The target is a nonstructural protein from Microvirus sp.

Target sequence, possibly a single domain: MKKLYAIIDTASTLIIGGVHVFAHDAAAIRFFGDLVGDPQTMMGRHPNDHNLLALASLDEETGELLTDGCPSVVVTGAALKASQQQAQEQAERSNG

Starting nanobody, numbered sequentially along the chain: EVQLVESGGGLVQAGGSLRLSCVASGITLGDGFLAWYRQPPGNERDWVATIVDDSLSYADSVKGRFTVSRDNAKNTLYLQMNSLEPEDTATYYCWDYNFDIWGQGTLVTVSS

Predicted starting complex, target first:
Amino acid sequence: MKKLYAIIDTASTLIIGGVHVFAHDAAAIRFFGDLVGDPQTMMGRHPNDHNLLALASLDEETGELLTDGCPSVVVTGAALKASQQQAQEQAERSNG
Amino acid sequence: EVQLVESGGGLVQAGGSLRLSCVASGITLGDGFLAWYRQPPGNERDWVATIVDDSLSYADSVKGRFTVSRDNAKNTLYLQMNSLEPEDTATYYCWDYNFDIWGQGTLVTVSS
Repeated sequence: MKKLYAIIDTASTLIIGGVHVFAHDAAAIRFFGDLVGDPQTMMGRHPNDHNLLALASLDEETGELLTDGCPSVVVTGAALKASQQQAQEQAERSNG
Repeated sequence: EVQLVESGGGLVQAGGSLRLSCVASGITLGDGFLAWYRQPPGNERDWVATIVDDSLSYADSVKGRFTVSRDNAKNTLYLQMNSLEPEDTATYYCWDYNFDIWGQGTLVTVSS
């Protein structure tokens, strides 16, 4: 059983970059966090405008998509960016 | 020096509860991106729970039984584990994503 995720642009309500399949939320959050931390991506330049959604579960044996409701926000780009900025500020103080 | 130190592990009977602590030094946990993982004896390290700011995620195997919380005044991450089962036996680790550091772990043994 895998889970399907997408990154949504909250201003346009459009999914960006397609659908991603991960084993669980932790893998998807790490993937999204790496994008938020990359200034060459839309998520990195505009973290407040992007959220990670969980869409469905995928039964890998049958190919069936299973949902138990509407897509849900797993984590916001704003929260990930704030955590990254905090860590960067601490690292700079340690070097200063 | 940056360190994470877990504590609170021990031997507990099935159905019991434990609270694990992860104390950070050299960094402030804040609204950070933190996680709990566990490694059962002879097995791979498995994800347990993640917290980013106020957003929480749990592995299916622990949902409803385990709760992550953070006390920033004490610079400590907690894992409250209830309704423990023998399958929860593992060394539990906390992890900070942004610094990519792990604690040394605390052993939890759940006897039947």

Every structure and binding effect described here is a computed prediction, not a measurement.

## Ser57Phe

The first mutant replaces Ser57 in the nanobody's CDR2, which hydrogen-bonds to the target's Asp25 and rests against it. Predicted affinity falls, and the starting design remains the baseline. The mutant cannot be placed reliably on the target, but a bulky ring with no hydroxyl is probably a poor neighbour for a carboxylate.

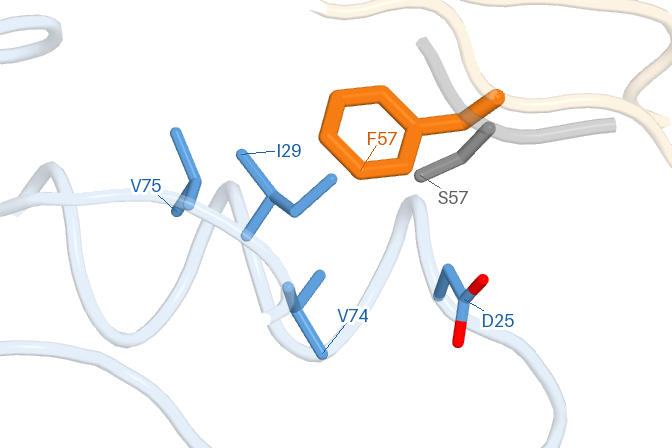
Ser57Phe near Asp25, Ile29, Val74 and Val75, with the old side chain gray, the new one orange and target residues blue. In every panel, a dashed line is a polar contact in that particular model; the discussion ignores those that don't recur across predictions.

## Tyr97Arg

Tyr97, in CDR3, lies against the target's Arg30 and hydrogen-bonds to both the side chain and backbone of Asp34. With arginine here, the modelled interaction gets much weaker and the pose becomes uncertain. Arginine could in principle pair with Asp34, but it gives up the ring and may be repelled by Arg30.

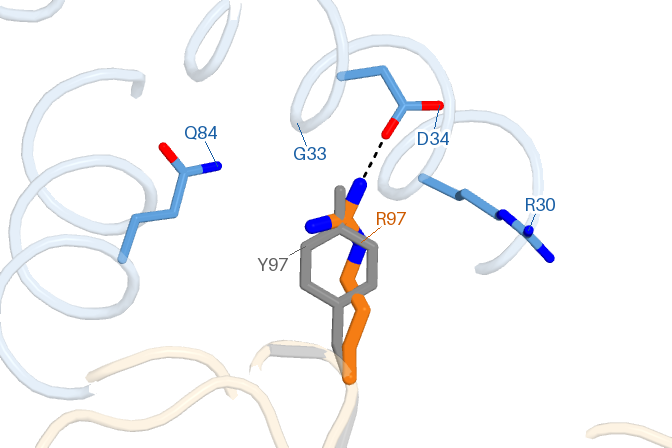
Tyr97Arg with the target's Arg30, Gly33, Asp34 and Gln84.

## Phe99Ser

This replacement removes a CDR3 ring that covers Ala87 and Gln90 on a target helix. Predicted affinity falls sharply, and no dependable complex emerges. Serine is likely too small and polar to bury the same surface.

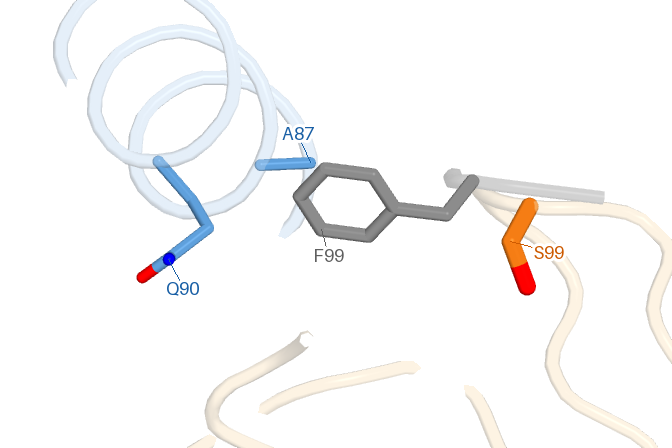
Phe99Ser beside the target's Ala87 and Gln90.

## Phe33Asn

In CDR1, Phe33 packs against the target's Ile29 and Leu80. Asparagine makes the modelled interaction far weaker. Its contacts are uncertain, but an amide facing two aliphatic side chains would plausibly shed water without finding hydrogen-bond partners in return.

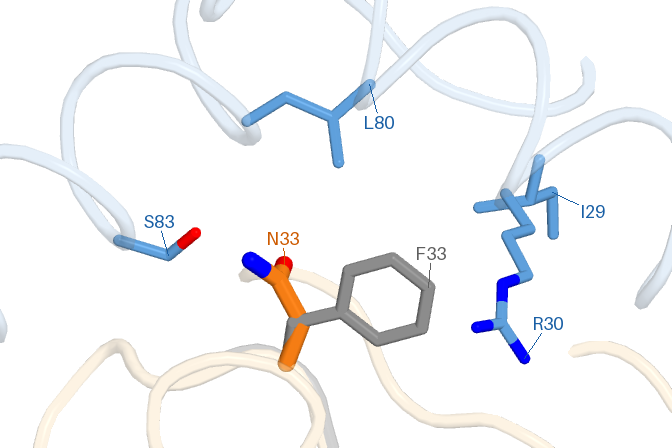
Phe33Asn laid onto the earlier design's pose, with the target's Ile29, Arg30, Leu80 and Ser83.

## Gly32Lys

The neighbouring Gly32 only grazes the target's Ser83 and Gln86. Lysine brings a large fall in predicted affinity and leaves the binding mode unresolved. Sparse contact need not mean spare room: a long side chain may crowd the helix, or the loop may need glycine's flexibility.

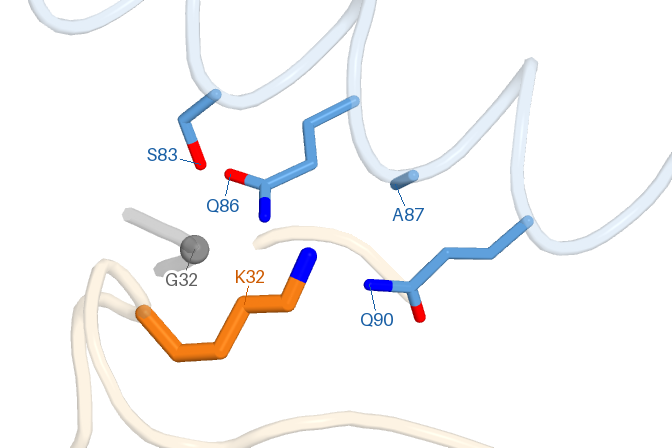
Gly32Lys near the target's Ser83, Gln86, Ala87 and Gln90.

## Ser57Gly

Here the serine that bonds to the target's Asp25 loses its side chain altogether. The modelled interaction gets much weaker, with no trustworthy pose. Since both a larger and a smaller residue do worse, the hydroxyl may be what matters, though glycine could also loosen CDR2.

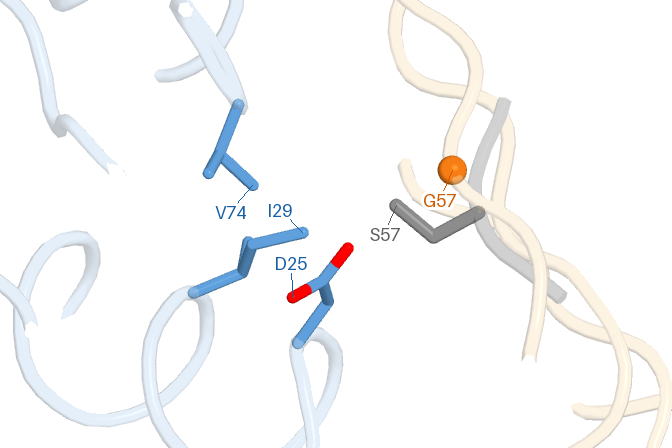
Ser57Gly with the target's Asp25, Ile29 and Val74.

## Val52Ala

Val52 of CDR2 nestles among the target's Val75, Ala79 and Leu80. On trimming it to alanine, predicted affinity falls steeply. The resulting complex is too uncertain to inspect, but losing two methyl groups probably leaves this hydrophobic pocket underfilled.

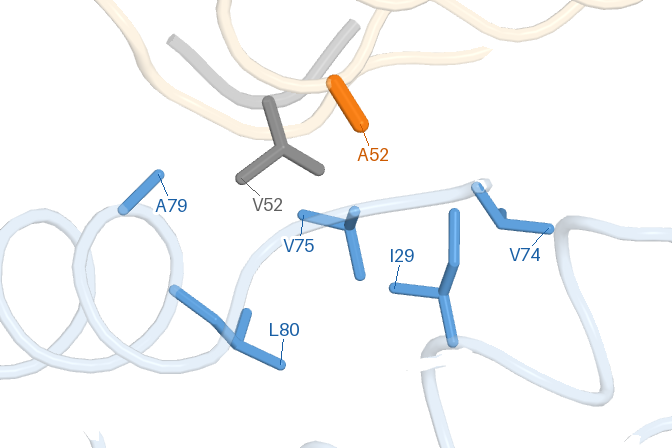
Val52Ala among the target's Ile29, Val74, Val75, Ala79 and Leu80.

## Phe33Tyr

This mutant adds a hydroxyl to the ring that meets the target's Ile29 and Leu80. The modelled interaction becomes far weaker and loses its well-defined pose. The site may lack room for the extra oxygen or, as with asparagine, disfavor a buried polar group.

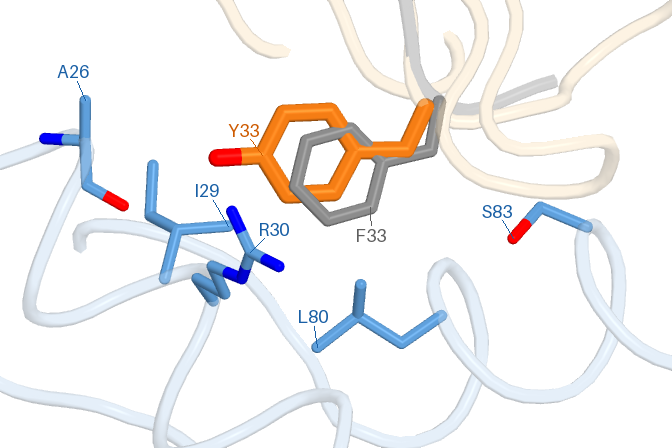
Phe33Tyr laid onto the earlier design's pose, with the target's Ala26, Ile29, Arg30, Leu80 and Ser83.

## Tyr97Met

Methionine takes the place of the tyrosine that spans the target's Arg30 and Asp34. Predicted affinity falls a long way, and the mutant has no reliable placement. Methionine is uncharged, so repulsion cannot explain both results at this position. The likelier common cause is loss of the ring and its hydroxyl.

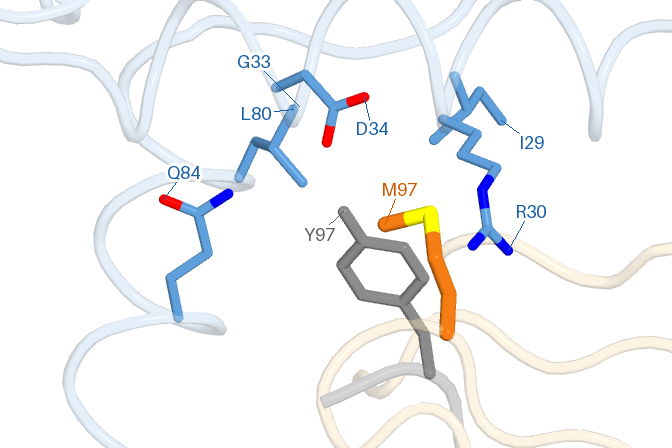
Tyr97Met with the target's Ile29, Arg30, Gly33, Asp34, Leu80 and Gln84.

## Thr28Glu

Thr28, in CDR1, hydrogen-bonds through its backbone to the target's Gln86 and Gln90. With glutamate, predicted affinity rises, and this mutant becomes the baseline. The same backbone bonds persist, so the contacts do not explain the gain. Attraction to the target's nearby Arg93 is possible, although no salt bridge appears in this model.

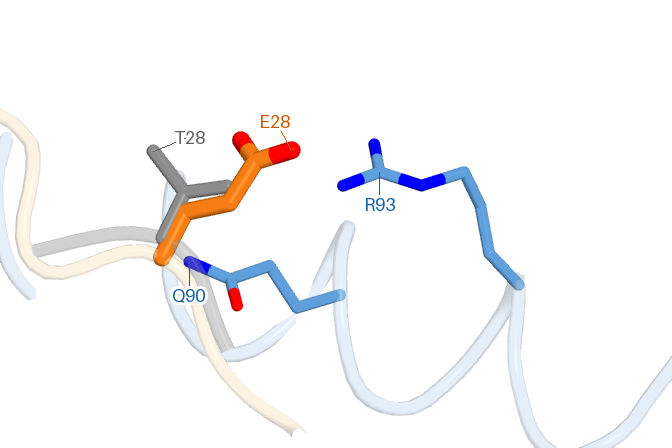
Thr28Glu near the target's Gln90 and Arg93.

## Gly30His

Gly30 of CDR1 makes only glancing contact with the target's Gln86. Histidine leaves predicted affinity essentially unchanged and is not carried forward.

His30 packs against Gln86 and bonds to it through both backbone and side chain, while the binder's Glu28 settles against Gln90. However, the binder's Leu29 and Asp31 lose their backbone bonds to Gln86, its Ser55 leaves Val75, and its Lys63 approaches the target's like-charged Lys3. Gains and losses appear to cancel.

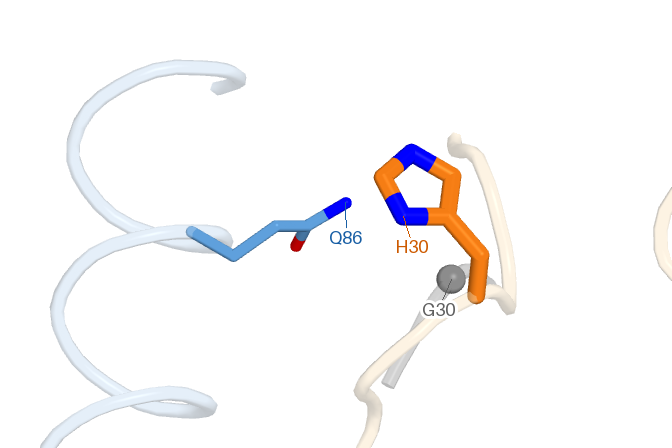
Gly30His beside the target's Gln86.

## Glu28Ile

Isoleucine replaces the baseline's Glu28, whose backbone bonds to the target's Gln86 and Gln90. The modelled interaction is about as strong as before, so glutamate stays. Both backbone bonds survive. That a nonpolar residue does as well suggests that charge is not essential here, and leaves the advantage over threonine unexplained.

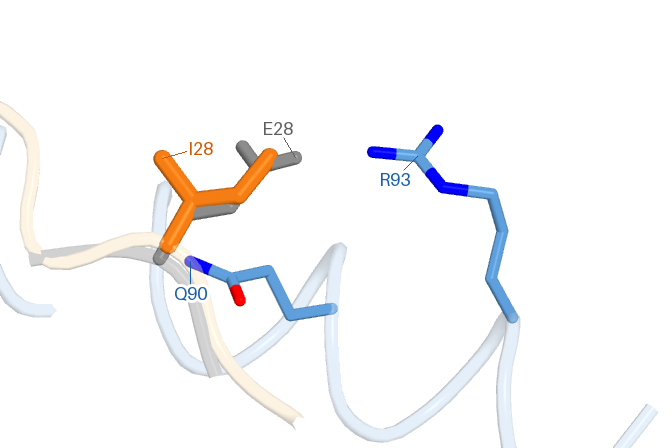
Glu28Ile near the target's Gln90 and Arg93.

## Phe33Leu

In the current baseline, Phe33 touches the target's Ile29, Arg30 and Leu80. Predicted affinity holds steady with leucine, and phenylalanine is retained. Leu33 packs only against Ile29, but its backbone bonds to Ser83, and the binder's Phe99 gains contact with Gln90. Taken with asparagine and tyrosine, this implies that the position needs a nonpolar side chain, though not necessarily an aromatic one.

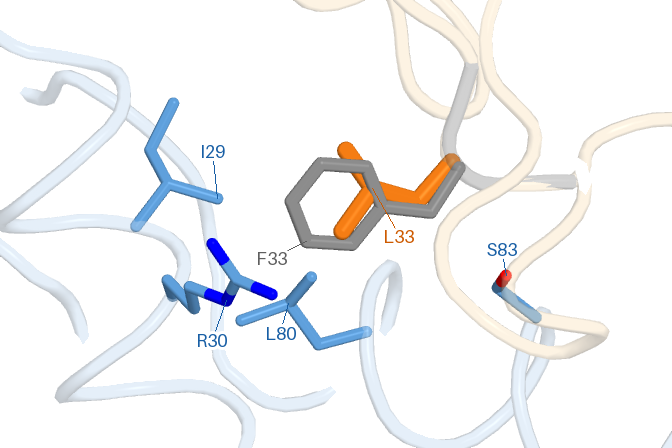
Phe33Leu with the target's Ile29, Arg30, Leu80 and Ser83.

## Asn98Met

Asn98, in CDR3, hydrogen-bonds to the side chain and backbone of the target's Ser83 and lies against Gln84 and Ala87. Methionine makes the modelled interaction much weaker, with no clear pose. Its longer, nonpolar side chain presumably cannot stand in for the amide's two bonds.

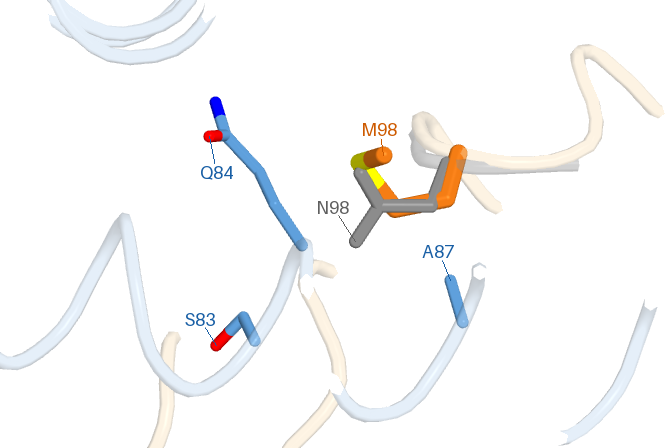
Asn98Met with the target's Ser83, Gln84 and Ala87.

## Ser55Gln

Ser55 of CDR2 rests against Val75 on a target strand. The modelled interaction gets stronger with glutamine, which joins Glu28 in a new baseline. Gln55 keeps the Val75 contact, packs against Thr76, and hydrogen-bonds to that residue's backbone and side chain. The extra length likely lets the amide reach partners that serine could not.

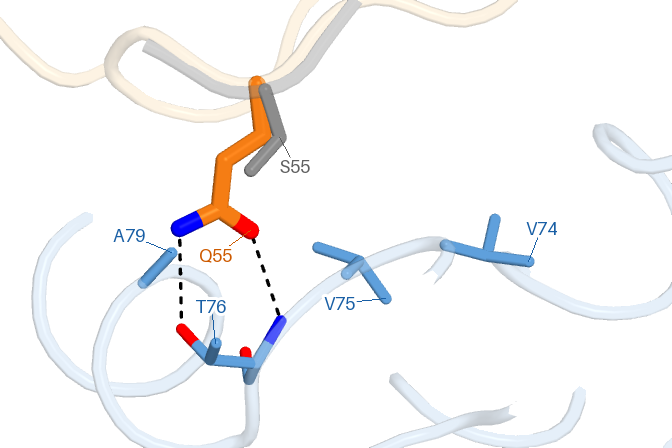
Ser55Gln with the target's Val74, Val75, Thr76 and Ala79.

## Gly30His with Gln55 present

Histidine again replaces the glycine that skims the target's Gln86, now in the baseline carrying Gln55. Predicted affinity rises, and the replacement is kept.

His30 packs against Gln86 and bonds to it through the backbone. The binder's Asp31 and Glu28 gain packing with Gln86 and Gln90, respectively. Its Leu29 and Asp31 again give up their backbone bonds to Gln86, and Tyr97 loses its bond to the backbone of the target's Asp34. This time position 55 stays on Val75, so Gln55 may hold CDR2 in place while CDR1 adjusts.

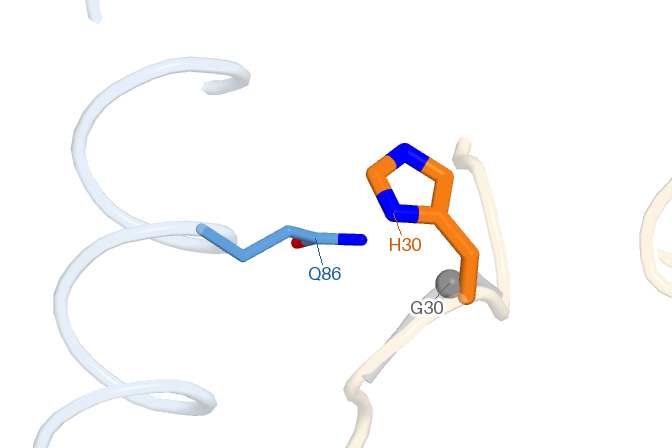
Gly30His in the Gln55 background, beside the target's Gln86.

## What the target wants from a binder

The best design combines Thr28Glu, Gly30His and Ser55Gln. Its predicted affinity is far above that of the start, though the modelled interface is only moderately certain.

Final sequence: EVQLVESGGGLVQAGGSLRLSCVASGIELHDGFLAWYRQPPGNERDWVATIVDDQLSYADSVKGRFTVSRDNAKNTLYLQMNSLEPEDTATYYCWDYNFDIWGQGTLVTVSS

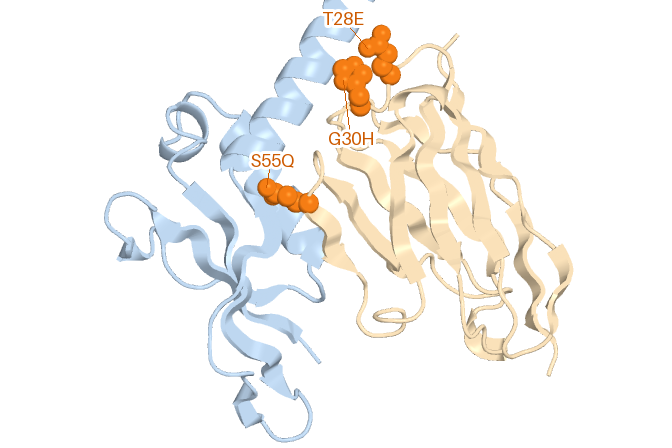
The whole final complex, with the target pale blue, the binder pale orange and the side chains that differ from the start as orange spheres.

The predictions favor a snug nonpolar centre: valine at binder position 52 against the target's Val75, Ala79 and Leu80, and phenylalanine or leucine at 33 against Ile29. In CDR3, they favor Tyr97 across the target's Arg30 and Asp34, the Asn98 amide at Ser83, and the Phe99 ring over Ala87 and Gln90. The framework's Trp47 also covers the target's His24, Asp25 and Ala26, but its contribution is untested.

The predicted gains come around this centre. Glutamine at 55 reaches the target's Thr76, and histidine at 30 packs against Gln86, helping only when Gln55 is present. Glutamate at 28 forms a salt bridge with the target's Arg93 in the final model, although isoleucine does equally well in an earlier background.

The models argue against polar groups at 33, lysine at 32, smaller residues at 52 or 99, and giving up the hydrogen-bonding side chains at 97 or 98. Serine at 57 is also preferred to phenylalanine or glycine, even though its bond to the target's Asp25 is absent from the final model.